The nanobody in this design run covers a largely helical patch on a DUF2809 domain-containing protein. A pair of glycines leaves the target's backbone accessible at one end, a glutamine and a glutamate offer polar partners in the middle, and isoleucines and alanines form a nonpolar surface beside them.

Target sequence: MNRVALGFVLAMAYNSSILIFSKGLSGNLGAIDPLFSPNGCIGVLLWGLAYLALARSYADAPAVALVFALEKLFYGCHWLLWLKDHGGQLAEIRAADPLAGFFYSTYGSGDLVFMVFFGWVAWQHRHPKQANTSS

Starting nanobody: EVQLVESGGGLVQPGGSLRLSCAASGYIDDKTTLGWYRQAPGKGREFVAAIFTPNGTLYADSVKGRFTISRDNSKNTVYLQMNSLRAEDTAVYYCAARKNYIGAETYWGQGTQVTVSS

In silico complex, binder last:
Amino acid sequence: MNRVALGFVLAMAYNSSILIFSKGLSGNLGAIDPLFSPNGCIGVLLWGLAYLALARSYADAPAVALVFALEKLFYGCHWLLWLKDHGGQLAEIRAADPLAGFFYSTYGSGDLVFMVFFGWVAWQHRHPKQANTSS
Amino acid sequence: EVQLVESGGGLVQPGGSLRLSCAASGYIDDKTTLGWYRQAPGKGREFVAAIFTPNGTLYADSVKGRFTISRDNSKNTVYLQMNSLRAEDTAVYYCAARKNYIGAETYWGQGTQVTVSS
Repeated sequence: MNRVALGFVLAMAYNSSILIFSKGLSGNLGAIDPLFSPNGCIGVLLWGLAYLALARSYADAPAVALVFALEKLFYGCHWLLWLKDHGGQLAEIRAADPLAGFFYSTYGSGDLVFMVFFGWVAWQHRHPKQANTSS
Repeated sequence: EVQLVESGGGLVQPGGSLRLSCAASGYIDDKTTLGWYRQAPGKGREFVAAIFTPNGTLYADSVKGRFTISRDNSKNTVYLQMNSLRAEDTAVYYCAARKNYIGAETYWGQGTQVTVSS
């Protein structure tokens, strides 16, 4: 498996870890931020499956890799804003649910790393080789 | 400055119920986390429950399903309904308030005693 394909698999694994932090979609993540309601967590899992689906075809679909970069950017930016506005709540979150506390302390940093990875993939493959039919 | 005054503590038998109240003065808005902590004799202060805005509530595992935290913004008051009380719930209960942003100070009440005994 080449290194780029491995990056897509690692991104899928990263998203799948939400099953641990949400305690099987029954946890407190949605009570803290509706973005991670059970339906929101299912959405995160579906994005992870999409990363896996592109792991061996990314060179043919750079626009999809760009969408993944934008999706990760959304979560990373949302996380930074949440920390600014709600970061003082982390003490209570950790006391009630240590896994949720760890999740809200860290999740967006990984998302920003994968945003850079997906953006790099999209950039490297932005111009597929084409034979123009003009002339 | 925020001042918090707890009330409603007392002696109750196991299986009984109590409702604690915490009246707040000063800045209690929808960007403030309100919560209850407790301290048993010889123990550290431990988290019991908190109200988060806009999203809801969190509870310590030891009280989940038995205690309910609620808030009445018109009275600037937070409540802790304690049902199915056990001897291990015996403690001084403290109300706490903190603005949601990072670095905000925590304001504490003076505490109210809850004793669960036969």

All structures and outcomes here come from computation, and none from experiment. Residues are numbered sequentially along each chain, without an antibody numbering scheme. Each step changes the current lead, the best binder so far.

## Step 1: P54L

Binder Pro54, in CDR2, makes no consistent contact with the target. What does P54L do?

Result: The change is predicted to be tolerated, and the starting design stays. Leucine finds no lasting partner either.

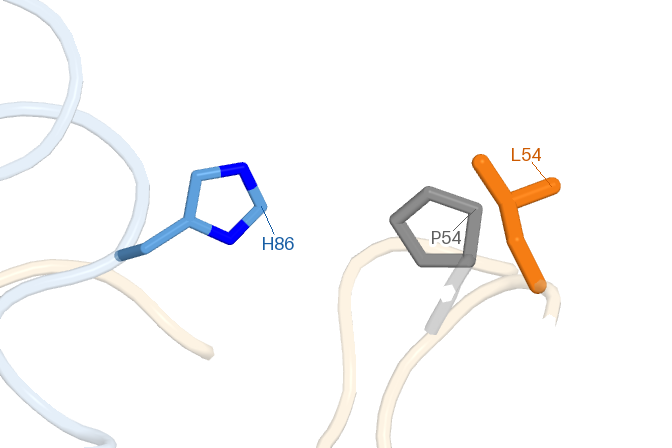
P54L near target His86, with the old side chain gray, the new one orange and the target blue. Only one of the repeated predictions is pictured each time, with dashes for its possible hydrogen bonds; the description keeps to bonds found in a majority of the models.

## Step 2: I102L

In CDR3, Ile102 rests against target Gly87. Does moving its branch point with I102L matter?

Result: I102L comes out ahead in the prediction and becomes the current lead. Leucine keeps the Gly87 contact and adds a hydrogen bond between its backbone and that of target Lys84. Branching farther from the main chain may let the backbones meet.

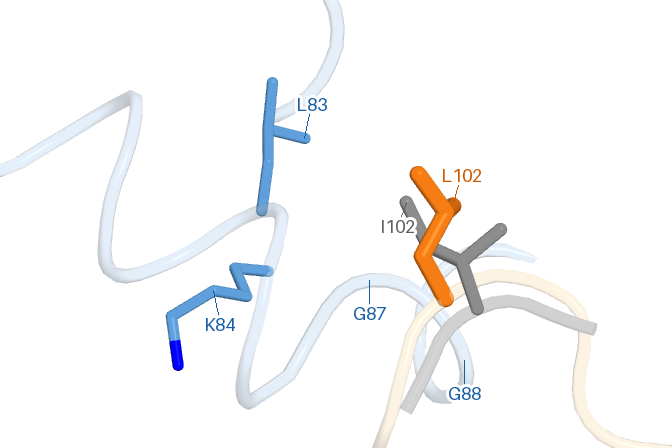
I102L with target Leu83, Lys84, Gly87 and Gly88.

## Step 3: F52I

The ring of CDR2's Phe52 lies against target Gln89, Glu92 and Ile93. What happens with F52I?

Result: The modelled interface improves, and F52I is carried forward. Ile52 touches target Ile32, and its backbone hydrogen-bonds to Gln89. Binder Tyr37 gains a hydrogen bond to target Glu92, and binder Tyr101 a backbone bond to target Asp85, suggesting that the smaller side chain lets the nanobody settle differently.

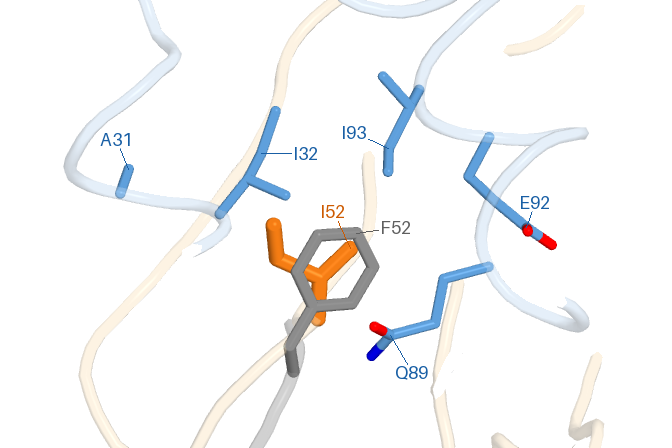
F52I with target Ala31, Ile32, Gln89, Glu92 and Ile93.

## Step 4: T33L/N100S

Binder Thr33 and Asn100 both hydrogen-bond to target Gln89. Thr33 also touches target Glu92, while Asn100 meets target His86 and pairs with the backbone of Gly87 and Gly88. How does T33L/N100S fare?

Result: It scores about level with the current lead and is not kept. Leu33 lies against Gln89 and Glu92, while Ser100 retains the glycine pairing and bonds to the backbone of target Asp85. The new contacts may offset the lost bonds to Gln89.

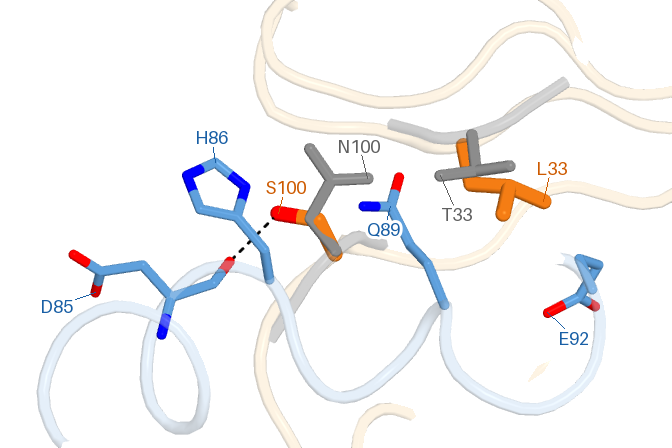
T33L/N100S with target Asp85, His86, Gln89 and Glu92.

## Step 5: N100Y

What if N100Y puts an aromatic ring where Asn100 meets the target's glycine pair and Gln89?

Result: The modelled interface deteriorates sharply. Tyr100 touches target Gly88 and Gln89, but this position's hydrogen bonds are gone. The ring probably holds the backbones apart.

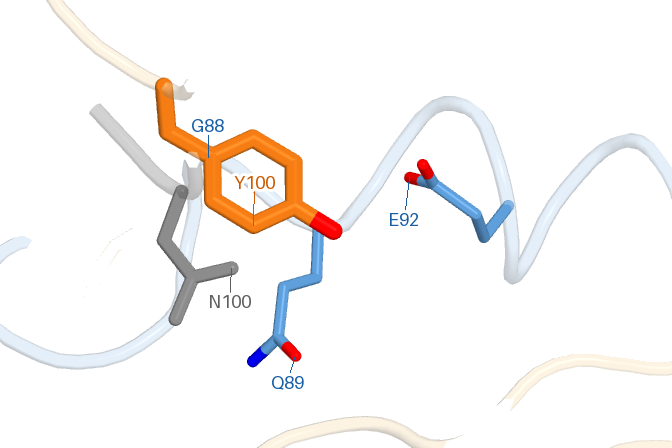
N100Y with target Gly88, Gln89 and Glu92, the old binder overlaid on the new pose.

## Step 6: Y59W/L102V

Binder Tyr59 grazes target Ala96, while Leu102 engages target Lys84 and Gly87. What comes of Y59W/L102V?

Result: The pair scores far below the current lead. Trp59 stays peripheral, and Val102 still touches Gly87, but the backbone bonds to target Lys84 and Asp85 disappear. Valine, branched like isoleucine, is a plausible cause, though neither change is tested alone.

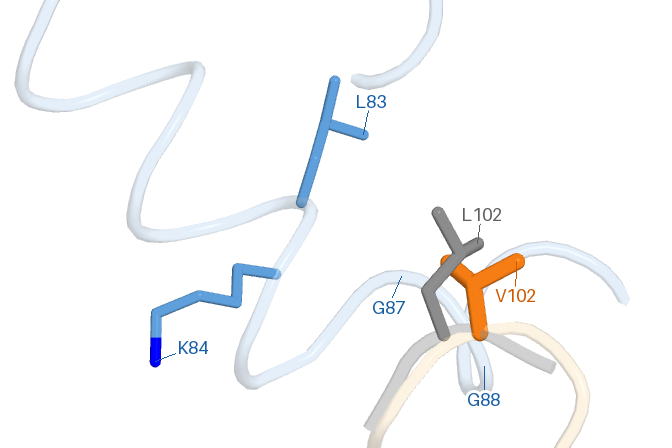
L102V with target Leu83, Lys84, Gly87 and Gly88.

## Step 7: L58H

Leu58, in CDR2, sits against target Asn28, Ile93 and Ala96. How does this surface receive L58H?

Result: The change is predicted to be severely damaging, and the binder cannot be placed reliably. Polar histidine may suit this mostly nonpolar spot poorly.

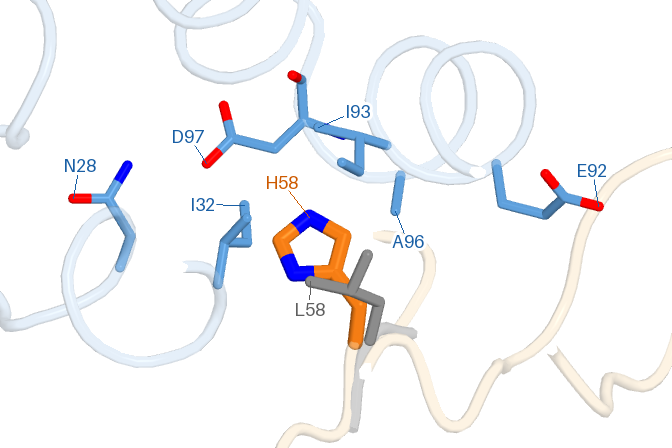
L58H with target Asn28, Ile32, Glu92, Ile93, Ala96 and Asp97.

## Step 8: G56E

Binder Gly56 only brushes target Ala31. What does adding a charged side chain with G56E do?

Result: The score is essentially unchanged, and the current lead stands. Glu56 rests on Ala31 while binder Ile52 loses touch with target Ile32, perhaps an even trade.

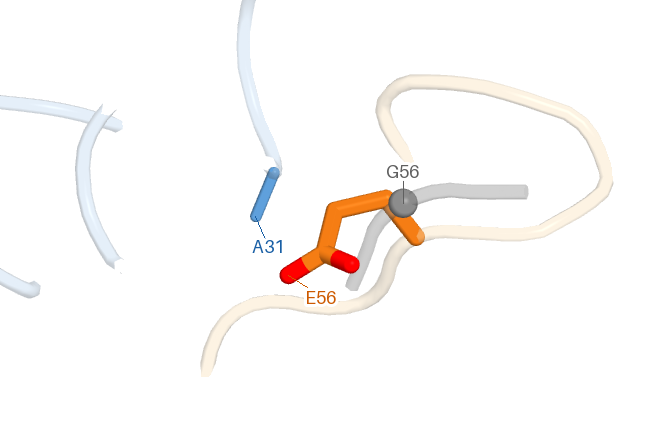
G56E beside target Ala31.

## Step 9: K99N/L102D

Binder Lys99 skims target Gly88, and Leu102 contacts target Lys84 and Gly87. How does K99N/L102D affect the loop?

Result: It is far inferior by the score. Neither new residue holds a contact, and binder Asn100 loses its backbone bond to Gly87. Aspartate may prefer water to this surface, although the two effects cannot be separated.

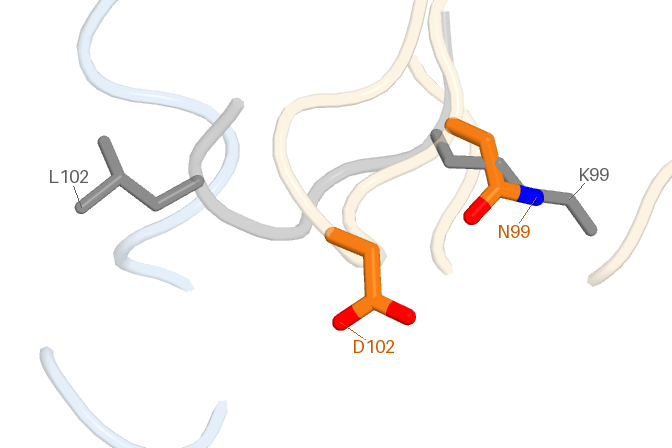
K99N/L102D, with the old binder overlaid on the new pose.

## Step 10: Y59M

Does Y59M, replacing the ring that grazes target Ala96, make a difference?

Result: It is predicted to be tolerated but is not adopted. Methionine makes the same marginal contact, so the ring seems dispensable.

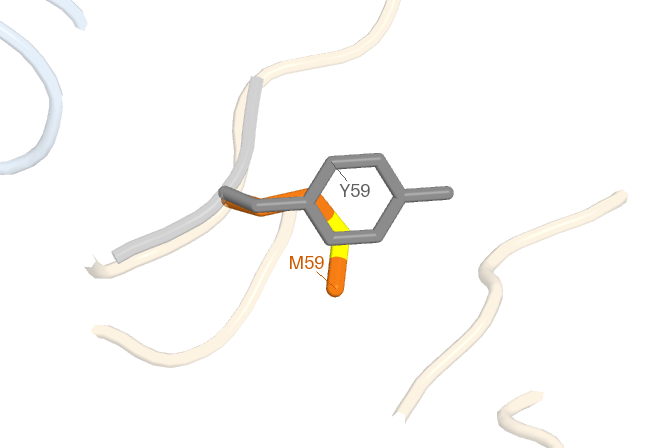
A close view of Y59M.

## Step 11: N100T

Binder Asn100 hydrogen-bonds to target Gly87, Gly88 and Gln89. What does another polar residue do in N100T?

Result: It comes out behind in the prediction. Like serine, threonine keeps the glycine pairing and bonds to the backbone of target Asp85 instead of to Gln89. Its branch may fit less comfortably, but the contacts do not clearly explain the difference, and serine is tested only alongside T33L.

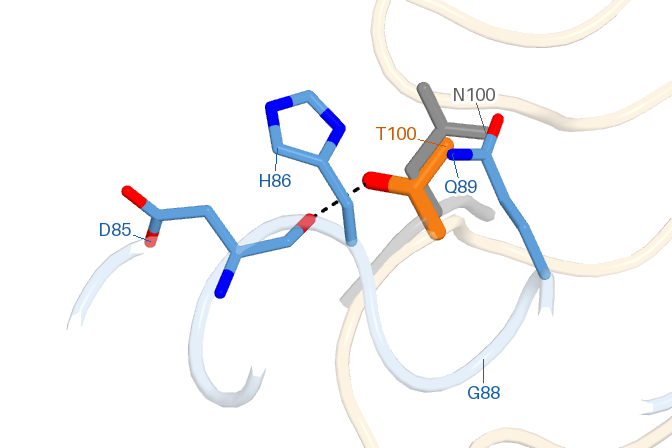
N100T with target Asp85, His86, Gly88 and Gln89.

## Step 12: I52F/L102E

Ile52 contacts target Ile32 and Gln89, and Leu102 contacts target Lys84 and Gly87. What follows from I52F/L102E?

Result: The design scores far below the current lead, with no dependable placement on the target. Phenylalanine already trails isoleucine in step 3, and a charge at position 102 may add to the cost.

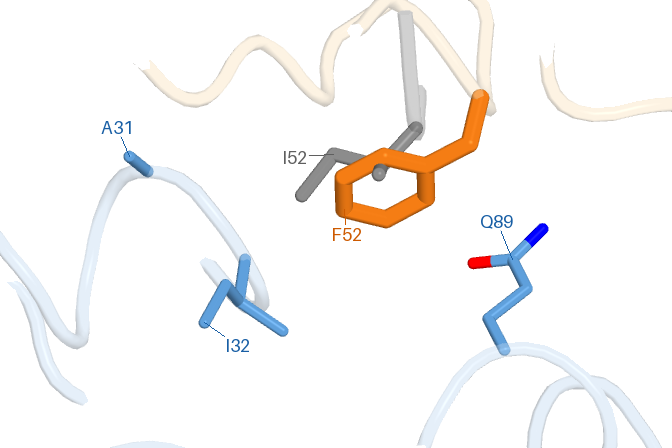
I52F with target Ala31, Ile32 and Gln89.

## Step 13: L102F

Leu102 lies on target Gly87 and bonds to the backbone of Lys84. How does the larger, still nonpolar L102F compare?

Result: The modelled interface deteriorates greatly. Phe102 reaches target Leu83 and Leu90 as well as Gly87, but loses the Lys84 bond. The added packing apparently cannot replace a close backbone fit.

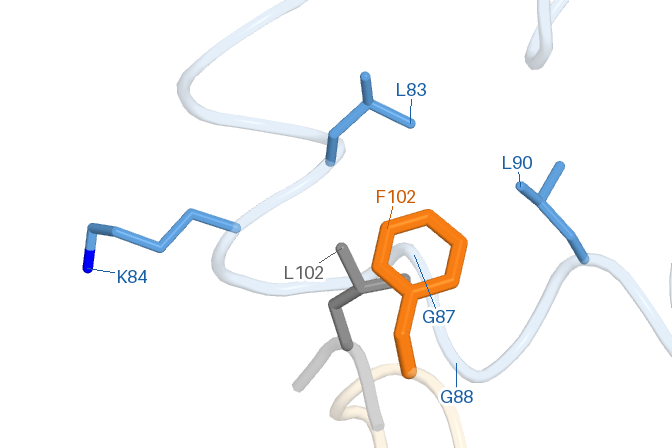
L102F with target Leu83, Lys84, Gly87, Gly88 and Leu90.

## Step 14: L58P

What happens when L58P replaces the leucine covering target Asn28, Ile93 and Ala96?

Result: The variant falls far behind in the prediction. Pro58 scarcely reaches Ala96, and CDR3 loses hydrogen bonds to target Gln89 and Asp85. Besides removing packing, proline may distort the binder's backbone.

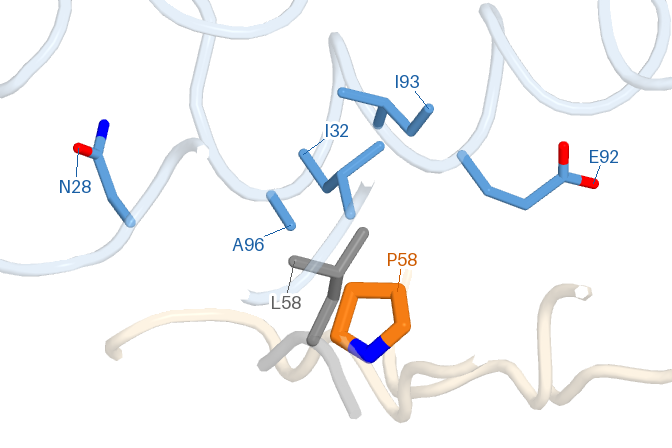
L58P with target Asn28, Ile32, Glu92, Ile93 and Ala96.

## Step 15: T33R/Y59A

Thr33 bonds to target Gln89 and touches Glu92, while Tyr59 brushes target Ala96. What does T33R/Y59A bring?

Result: The pair is predicted to be strongly damaging. Arg33 forms a salt bridge with target Glu92 and bonds to the backbone of Gly88, while binder Arg98 loses its hold on Gly88. The arginines may compete for one site, though Y59A could also contribute.

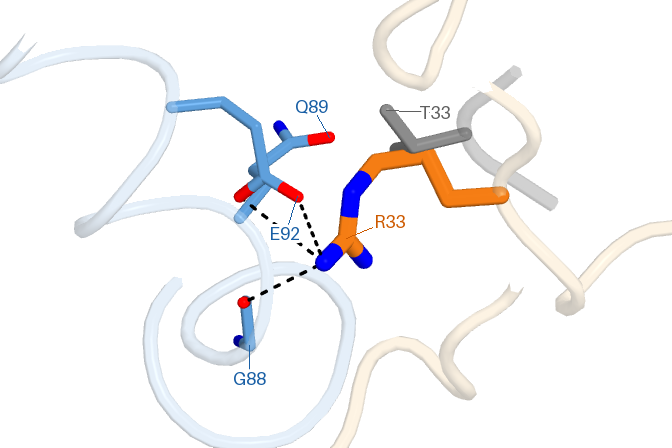
T33R with target Gly88, Gln89 and Glu92.

## Step 16: L102I

Leu102 contacts target Lys84 and Gly87. With Ile52 now in the binder, what does the reversal L102I do?

Result: It is inferior by the score. Isoleucine keeps the Gly87 contact, but the backbone bonds to target Lys84 and Asp85 vanish, again suggesting that the branch point matters.

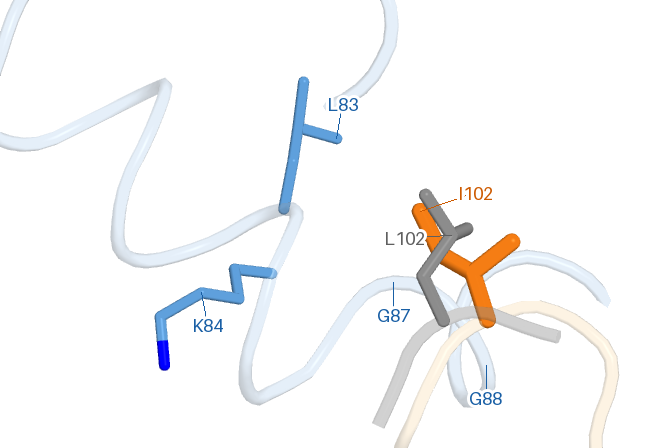
L102I with target Leu83, Lys84, Gly87 and Gly88.

## Step 17: T53A/G56V

Binder Thr53 lightly touches target Ala31 and Ile32, and binder Gly56 skims Ala31. What is the effect of T53A/G56V?

Result: The pair is superior by the score and becomes the current lead. Ala53 has no consistent contact, Val56 only grazes Ala31, and binder Ile52 loses its contact with Ile32. The contacts do not explain the gain, and neither change can be credited alone.

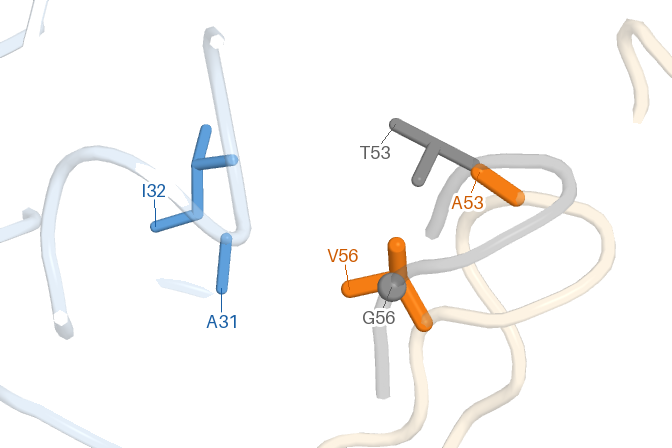
T53A/G56V with target Ala31 and Ile32.

## What this target wants

The best design carries F52I/T53A/G56V/I102L. It scores far above the start, and its interface is predicted with confidence.

Final nanobody: EVQLVESGGGLVQPGGSLRLSCAASGYIDDKTTLGWYRQAPGKGREFVAAIIAPNVTLYADSVKGRFTISRDNSKNTVYLQMNSLRAEDTAVYYCAARKNYLGAETYWGQGTQVTVSS

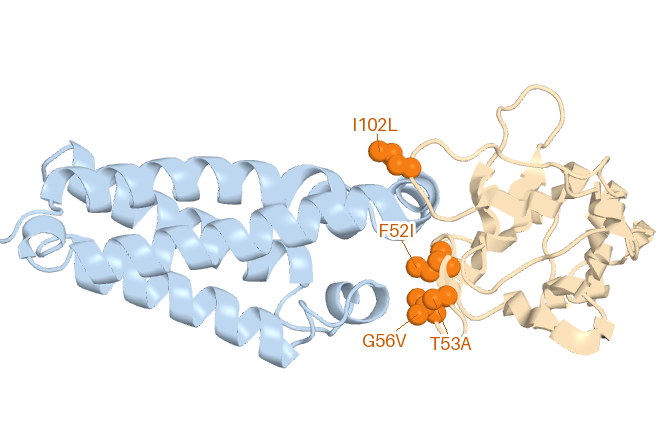
The final complex, with the target pale blue, the binder pale orange and the changed side chains as orange spheres.

The predictions favor a CDR3 that runs backbone to backbone with the target: Asn100 with target Gly87 and Gly88, Tyr101 with target Asp85, and Leu102 with target Lys84. Position 100 appears to need a compact polar residue, with threonine behind asparagine and tyrosine far behind. At 102, leucine outscores isoleucine and phenylalanine, and the paired changes containing valine or an acidic residue all fare badly.

In the middle, target Gln89 takes hydrogen bonds from binder Thr33, Asn100 and the backbone of position 52, where isoleucine is favored over phenylalanine. Target Glu92 forms a salt bridge with binder Arg98 and a hydrogen bond with Tyr37, and a second arginine at 33 may only compete. Binder Phe47, Ala50 and Leu58 cover the target helix from Glu92 to Ala96, and the predictions strongly prefer nonpolar leucine at 58 to histidine or proline.

Binder positions 53, 54, 56 and 59 lie at the rim and appear to allow some variation. In the core, the predictions argue against gaining side-chain contacts at the expense of backbone hydrogen bonds.